# Binding a leucine and its acidic surroundings on L23A-like protein

An exposed leucine, flanked by two aspartates, marks this site on the 60S ribosomal protein L23A-like from Eimeriidae. The binder is a helical miniprotein of 85 residues. All structures and changes in binding described here come from computation, not experiment.

Target sequence: MAPKDRAVAKGKKGGADKVRKAQAVSKGLKKPNRSSAAKARYSVRFHRPQTLKKQRQPKAPRLSRLWTANPVPALQRNDKYRVLQQPLMTESAIKKIEETNTLVFLCDPRASKRGIREAVKETYGVAAQKINTLIRMDGKKKAYVRLTAEFDALDVANKIGII

Starting binder: MTFEELKRRARAAIANPSLSDRRRVNKAVILAIRYLRDAPPDTDYEEVRRFLYEMADRLQDPAQAARLRRMASNIVRQFERRAHQ

Co-folded model of the target and the binder:
């Protein structure tokens, strides 16, 4: 018996048919791996593979104050009561009422001039012509709200009781 | 300033022919505020109010006279309340 028939002895065992079977079996074994989608390599350098990027699921927001702009804010920072904190009635503020038709307020340091204008209009029903702001040494913002000519700062101050 | 100085300046403002009644009221009210800020707690607040009502009677525009009376009442009440705290 020629055991080489398993190795390479092809001339004895029905020749062409056995060779075709062996090739078909080999070819069939190679075909079952057809799902391997090997990526072409165009670089000799290793490139870090793409890994799963999980979406962040924090228990608390990174910046809690950003949530005031979202559907469930802990604190509204643009609220008119947060923007306008209190009026000032120092001697210099009274001079501004008399001389320049101007009310003086303490407001939120983060409040913009536009935010102050809207808060004054909503709270007191007056139109501002010009708003100047400064930050005091204590970190609070002082706002000089000049009213339009159709409003009198003294009348407004008296009506709201800040005299 | 003293109450007599308040009266002198307010009368001068009311009598000033170059001012409208609106500005006369504004000057009188500001003078009253300055006086009342520094006034002692035993000040006769009703006398101040009566004086401002007298000034209002001298105005020609009845709307400005009513404005001065309203402001005077409000100012005197607020300063009297603060004095009793």
């Amino acid at each position: 018996m020629a055991p080489k028939d398993r190795a390479v002895a092809k001339g004895k065992k029905g020749g062409a048919d056995k060779v075709r079977k062996a090739q078909a079996v080999s070819k069939g074994l190679k075909k079952p791996n057809r799902s391997s989608a090997a990526k072409a390599r165009y670089s000799v350098r290793f490139h870090r593979p793409q890994t799963l990027k999980k979406q962040r699921q924090p228990k608390a927001p990174r910046l809690s104050r950003l949530w005031t702009a979202n559907p469930v804010p802990a604190l509204q920072r643009n609220d008119k009561y947060r923007v306008l904190q209190q009026p000032l009635m120092t001697e210099s503020a009274i001079k501004k009422i008399e001389e320049t038709n101007t009310l003086v307020f303490l407001c939120d340091p983060r409040a913009s001039k536009r935010g102050i204008r809207e808060a004054v209009k909503e709270t007191y029903g007056v139109a501002a012509q010009k708003i100047n702001t400064l930050i005091r040494m204590d970190g609070k913002k002082k706002a000089y709200v000049r009213l339009t000519a159709e409003f009198d700062a003294l009348d407004v101050a008296n009506k709201i009781g800040i005299i | 300033m003293t109450f007599e100085e308040l009266k002198r300046r307010a009368r001068a403002a009311i009598a000033n022919p170059s001012l409208s009644d609106r500005r006369r009221v504004n000057k009188a009210v500001i003078l009253a505020i300055r006086y009342l800020r520094d006034a002692p707690p035993d000040t006769d607040y009703e006398e101040v109010r009566r004086f401002l009502y007298e000034m209002a009677d001298r105005l020609q525009d009845p709307a400005q006279a009513a404005r001065l009376r309203r402001m005077a009442s409000n100012i005197v009440r607020q300063f009297e309340r603060r004095a009793h705290q």

That leucine is target L154, and the aspartates are D152 and D155. Binder helix 2 runs past L154 to target E91, I94 and E98, while helix 4 reaches from the aspartates to the target's last residue, I163. The starting binder serves as the current lead until a mutant betters it.

## Around target L154

R22E+M71S+I75L likely makes a much looser binder than the current lead, by prediction. No reliable pose emerges, so only the old contacts offer clues. Binder R22 pairs with target D152, which glutamate could repel, and serine is probably too short to replace binder M71 against target L154, D155 and N158.

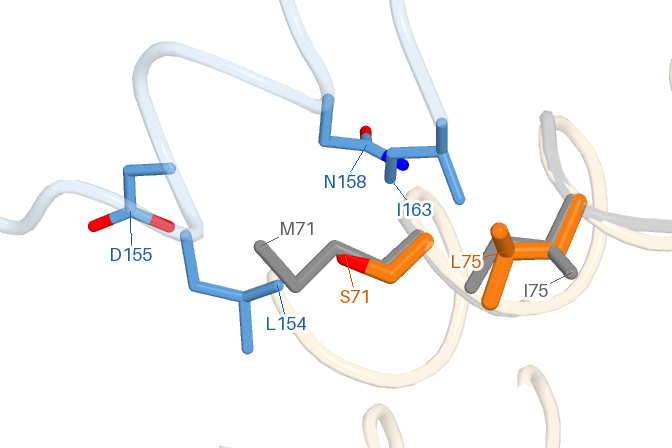
M71S and I75L, overlaid on the earlier pose near target L154, D155, N158 and I163, with old side chains gray, new ones orange and target residues blue. The close-ups each come from a single predicted structure, whose polar contacts are dashed; some don't hold up in repeat predictions, and the text doesn't count them.

The N26R mutant looks like a step backward in the model. Binder N26 rests on target L154. Arginine keeps that contact, adds a salt bridge to target D152 and hydrogen-bonds to the backbone of I97 and E98. These apparently useful contacts do not explain the loss.

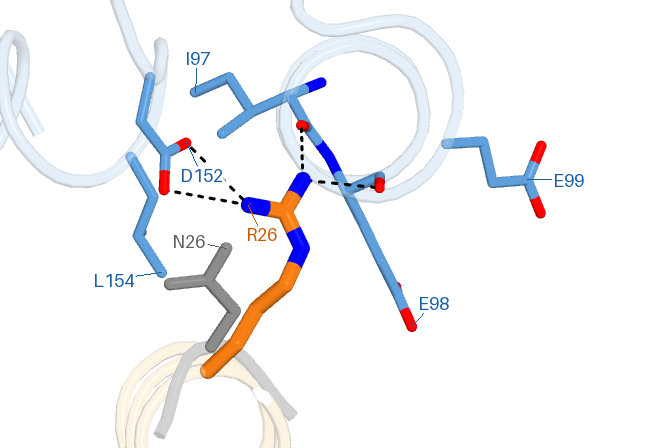
N26R among target I97, E98, D152 and L154.

R37Q+M71E+F79Y pushes predicted binding sharply downward, leaving no dependable pose. Glutamine cannot reproduce binder R37's salt bridge with target E91, and M71E would put a negative charge beside target L154 and D155. Either could hurt, and the effect of F79Y cannot be separated from theirs.

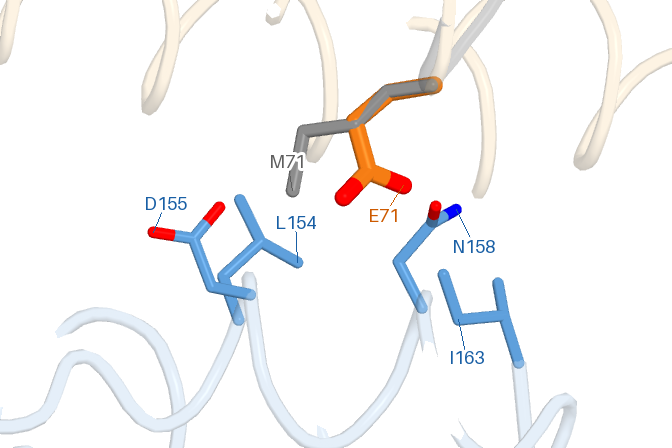
M71E, overlaid on the earlier pose beside target L154, D155 and N158.

## The target helix from E91 to E98

The K7M+R34L+Q60R mutant's affinity is estimated to be higher than the current lead's, and all three mutations carry forward. Binder R34 bridges to target E91 and E98, whereas leucine lies against E91, I94 and K95. Binder R23 and K27 now engage target E98, and binder I30 shifts from target L154 to I97. Positions 7 and 60 make no lasting contact, so nonpolar packing by L34 is the plausible cause, though no mutant isolates it.

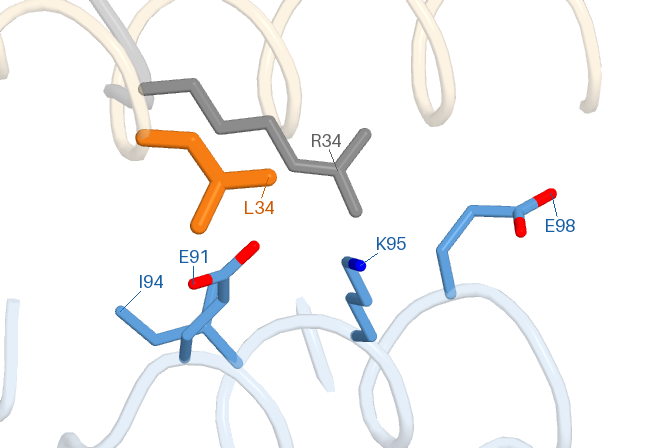
R34L beside target E91, I94, K95 and E98.

I30V+R67K+R82Y is expected to bind more weakly than the current lead. The shorter binder V30 no longer reaches target I97, and Y82 loses the arginine's hydrogen bond to the backbone of target I163. Binder K67 preserves both aspartate salt bridges. Thinner packing at position 30 may contribute to the loss.

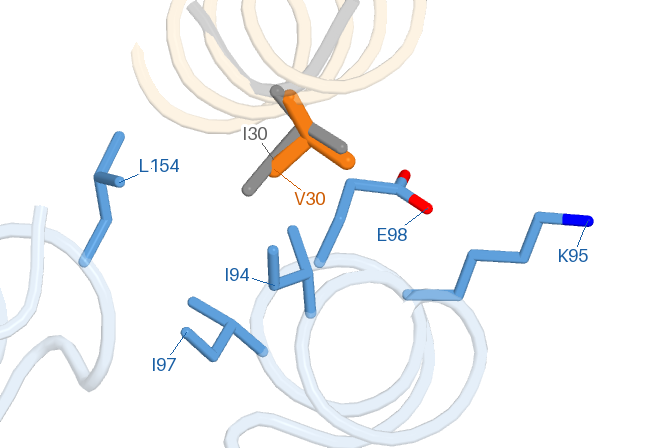
I30V facing target I94, I97 and E98.

## The aspartate pair and its partners

R22N+N26F+N74Y likely loosens binding relative to the current lead, and the modelled pose changes. Binder positions 22 and 26 both let go of target D152. F26 instead lies among target M89, I94, I97, A157 and G161, while binder Y74 reaches target K95 and E99. The new packing apparently does not repay the loss of the original arrangement.

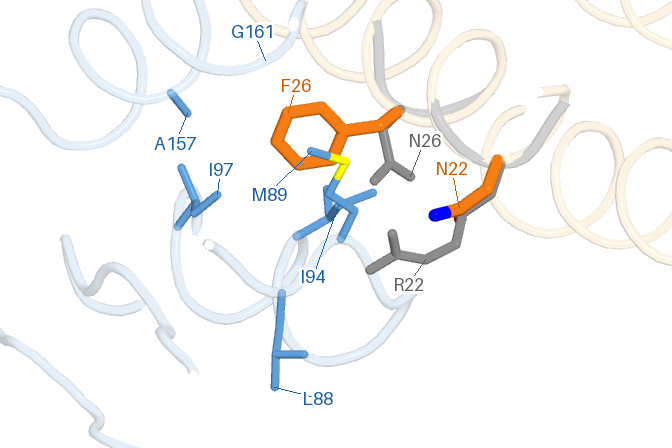
N26F and R22N near target M89, I94, I97 and A157, with the old binder overlaid on the new pose.

The R22Q+R67L mutant looks like a long step backward in predicted binding, and its placement is uncertain. Binder R22 pairs with target D152, and R67 with both D152 and D155. Neutral replacements presumably leave this acidic patch without its countercharges.

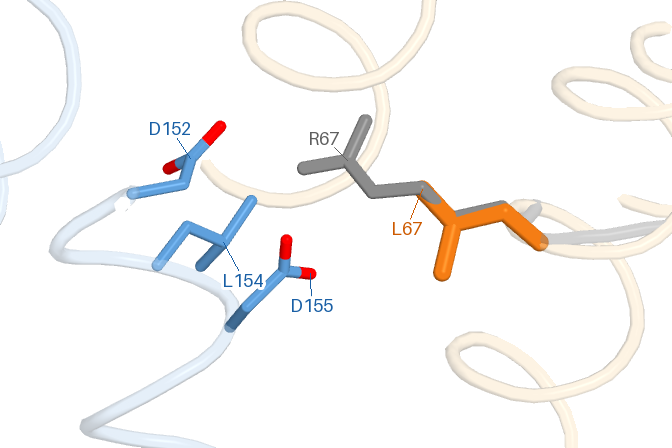
R67L, overlaid on the earlier pose near target D152, L154 and D155.

R37Q+R67K drives computed binding far downward. Binder K67 keeps both salt bridges, but Q37 only grazes target E91, where arginine rests against it. Binder L34 loses target I94, binder R82 loses its backbone hydrogen bond, and binder D38 comes close to the like-charged target E91. These indirect changes may matter, although lysine could also be a poorer substitute than its contacts suggest.

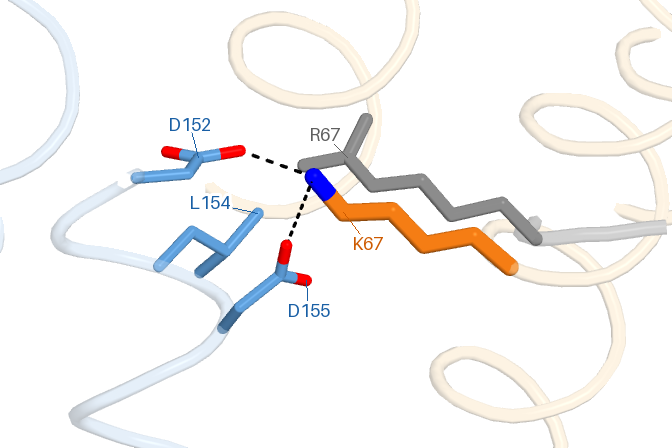
R67K beside target D152, L154 and D155.

## The flanks at I163 and E98

The I75L mutant's affinity is estimated to be lower than the current lead's. Binder I75 brushes target N158 and I163, while leucine makes no persistent contact. Isoleucine's branching may fit better, but such faint contacts explain little.

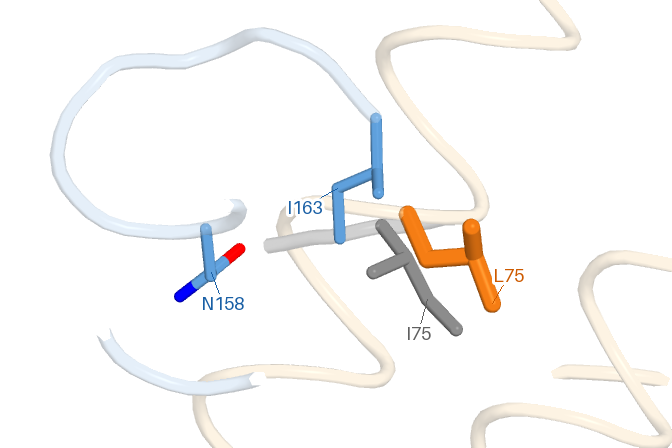
I75L near target N158 and I163.

K27H is expected to show much weaker binding than the current lead. Binder K27 lies against target E98 and forms a salt bridge with it. Histidine stays in contact but offers a hydrogen bond instead. Because histidine is mostly uncharged at neutral pH, this single mutation suggests that positive charge matters here.

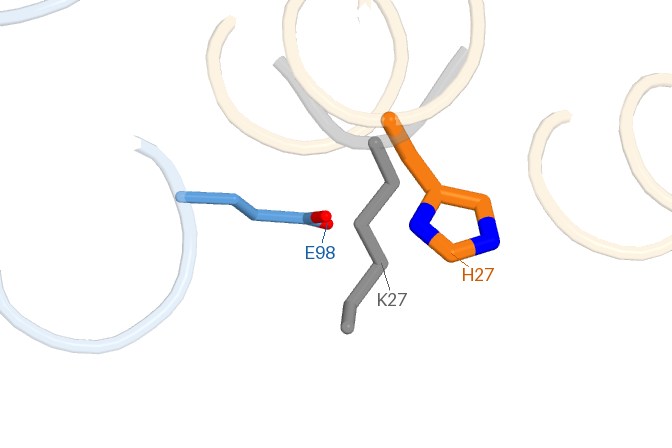
K27H beside target E98.

N26R+I30V+N74D likely gives a looser binder than the current lead, according to the model. Binder R26 bridges to target D152, and binder D74 hydrogen-bonds to target N158. However, V30 loses target I94 and I97, and binder R23 loses its bridge to E98. The new polar contacts seem not to cover those losses.

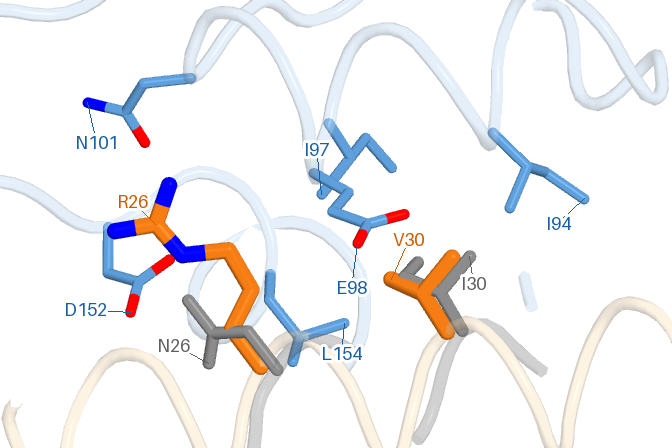
N26R and I30V among target I94, I97, E98, D152 and L154.

## The face along L154 and N158

Computationally, R23K+V29I+R67Y looks like a major setback, with no trustworthy pose. Tyrosine lacks the charge that binder R67 presents to target D152 and D155. The milder substitutions could also disturb binder R23's hold on target E98 and V29's fit against target L154.

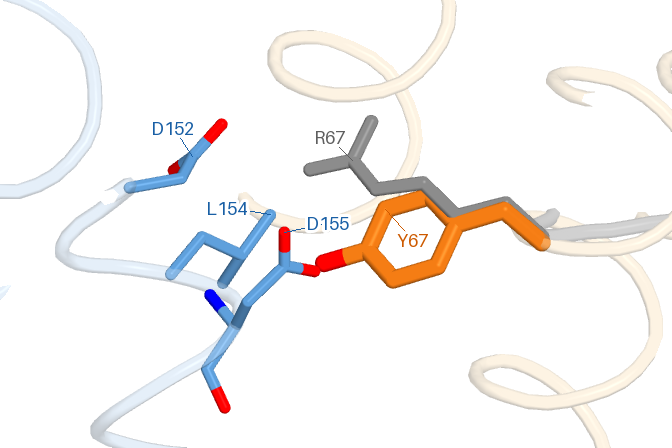
R67Y, overlaid on the earlier pose near target D152, L154 and D155.

M71L pushes predicted binding upward and joins the current lead. Binder M71 touches target L154 and D155, whereas leucine touches L154 and N158. The gain comes even though binder R82 loses its hydrogen bond to target I163. Leucine is nonpolar and less flexible than methionine, so it may settle against L154 at a lower cost.

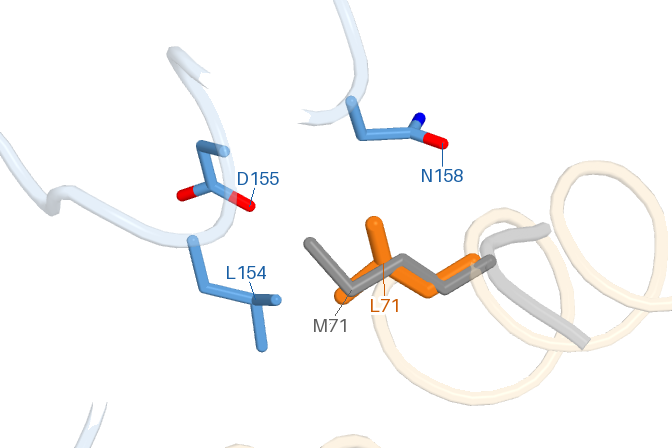
M71L against target L154, D155 and N158.

The K27S+V29R+R82T mutant's affinity is estimated to be far below the current lead's, and no convincing pose appears. Serine gives up binder K27's salt bridge to target E98, while V29R would crowd a large charged group against target L154. Binder R82 only skims the target by now, making its replacement a less likely cause.

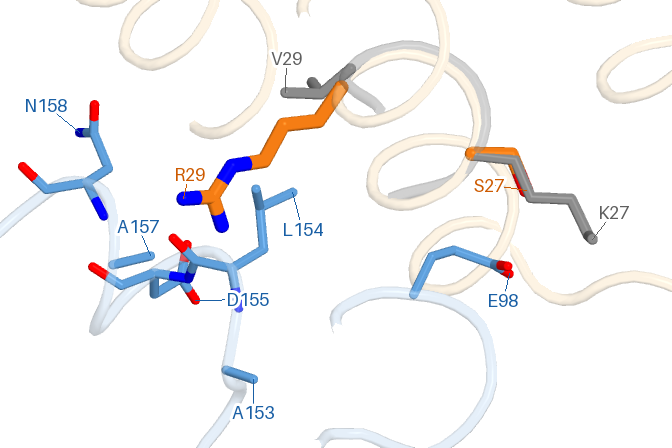
V29R and K27S, overlaid on the earlier pose near target E98, L154 and N158.

## The rim, the loops and the center

R37M+Q78R is expected to bind more strongly than the current lead, and both mutations are kept. Binder R37 rests on target E91 and I94, which methionine only brushes. Binder Q78 hardly reaches target I163, but arginine lies against it and hydrogen-bonds to its backbone. That hold on the chain's end may explain the gain, although neither mutation is tested alone.

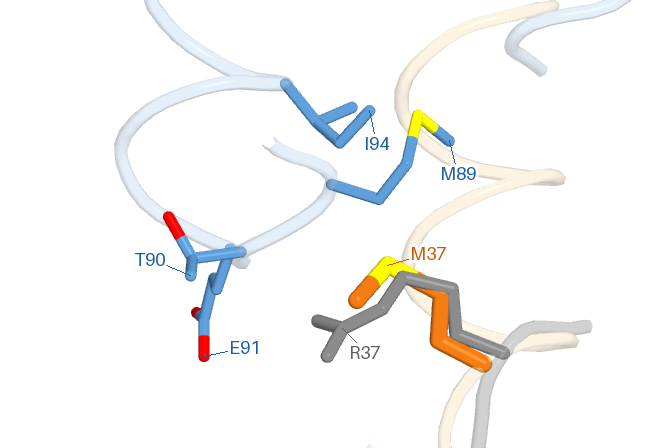
R37M near target M89, T90, E91 and I94.

N16D+T43V likely makes the binder neither tighter nor looser in the model, so the current lead stays. Both positions sit in binder loops without sustained target contact before or after, which fits the lack of effect.

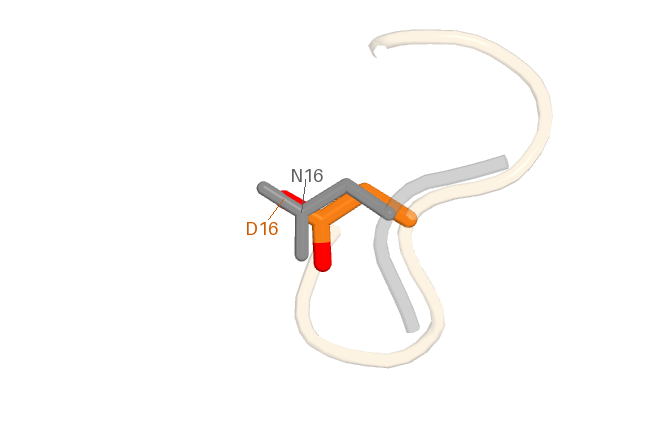
N16D, with no target residue close enough to draw.

The V29S+R67H+N74S mutant looks like a large step backward in predicted affinity. Binder S29 scarcely reaches target L154, where valine sits in contact. Binder H67 replaces two salt bridges with a hydrogen bond to target D155, and binder N26 loses its bond to D152. A new hydrogen bond from binder S74 to target N158 apparently cannot compensate.

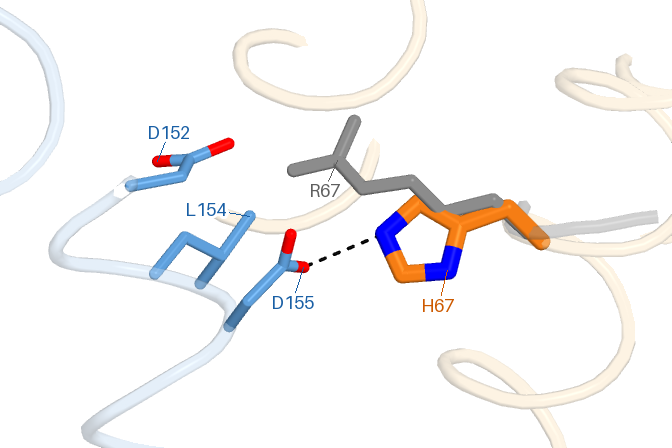
R67H beside target D152, L154 and D155.

## The whole interface

The best design carries K7M+R34L+R37M+Q60R+M71L+Q78R and is predicted to bind far better than the starting binder.

Final sequence: MTFEELMRRARAAIANPSLSDRRRVNKAVILAILYLMDAPPDTDYEEVRRFLYEMADRLRDPAQAARLRRLASNIVRRFERRAHQ

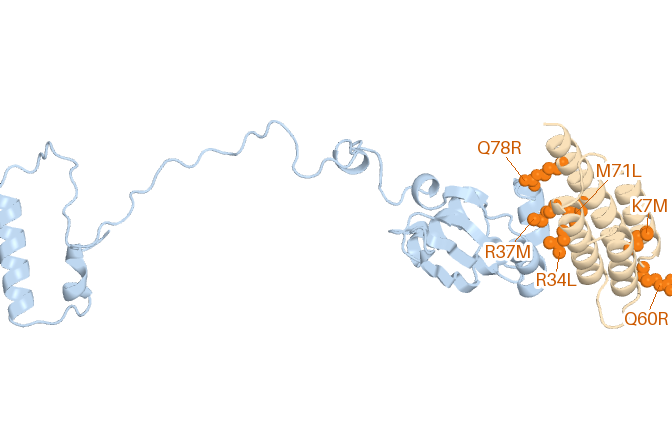
The final complex, with the target pale blue, the binder pale orange and side chains that differ from the start as orange spheres.

The predictions favor a nonpolar center bordered by positive charges. Binder V29 and L71 cover target L154, binder I30 and L34 gather around target I94, and binder I33 meets target I163. Around them, binder R22 pairs with target D152, R67 with both aspartates, and R23 and K27 with target E98. A small polar asparagine suits binder position 26, isoleucine is preferred over leucine at 75, and arginine at 78 reaches the target's terminal backbone.

The predictions disfavor mutants that remove the positive charge at binder 22, 27 or 67, put polar or charged side chains at 29 or 71, shorten I30, or enlarge N26, though much of this evidence comes from combined mutations. They do not reward every salt bridge: the best design gives up those of binder R34 and R37, keeping its interface charges opposite target E98, D152 and D155.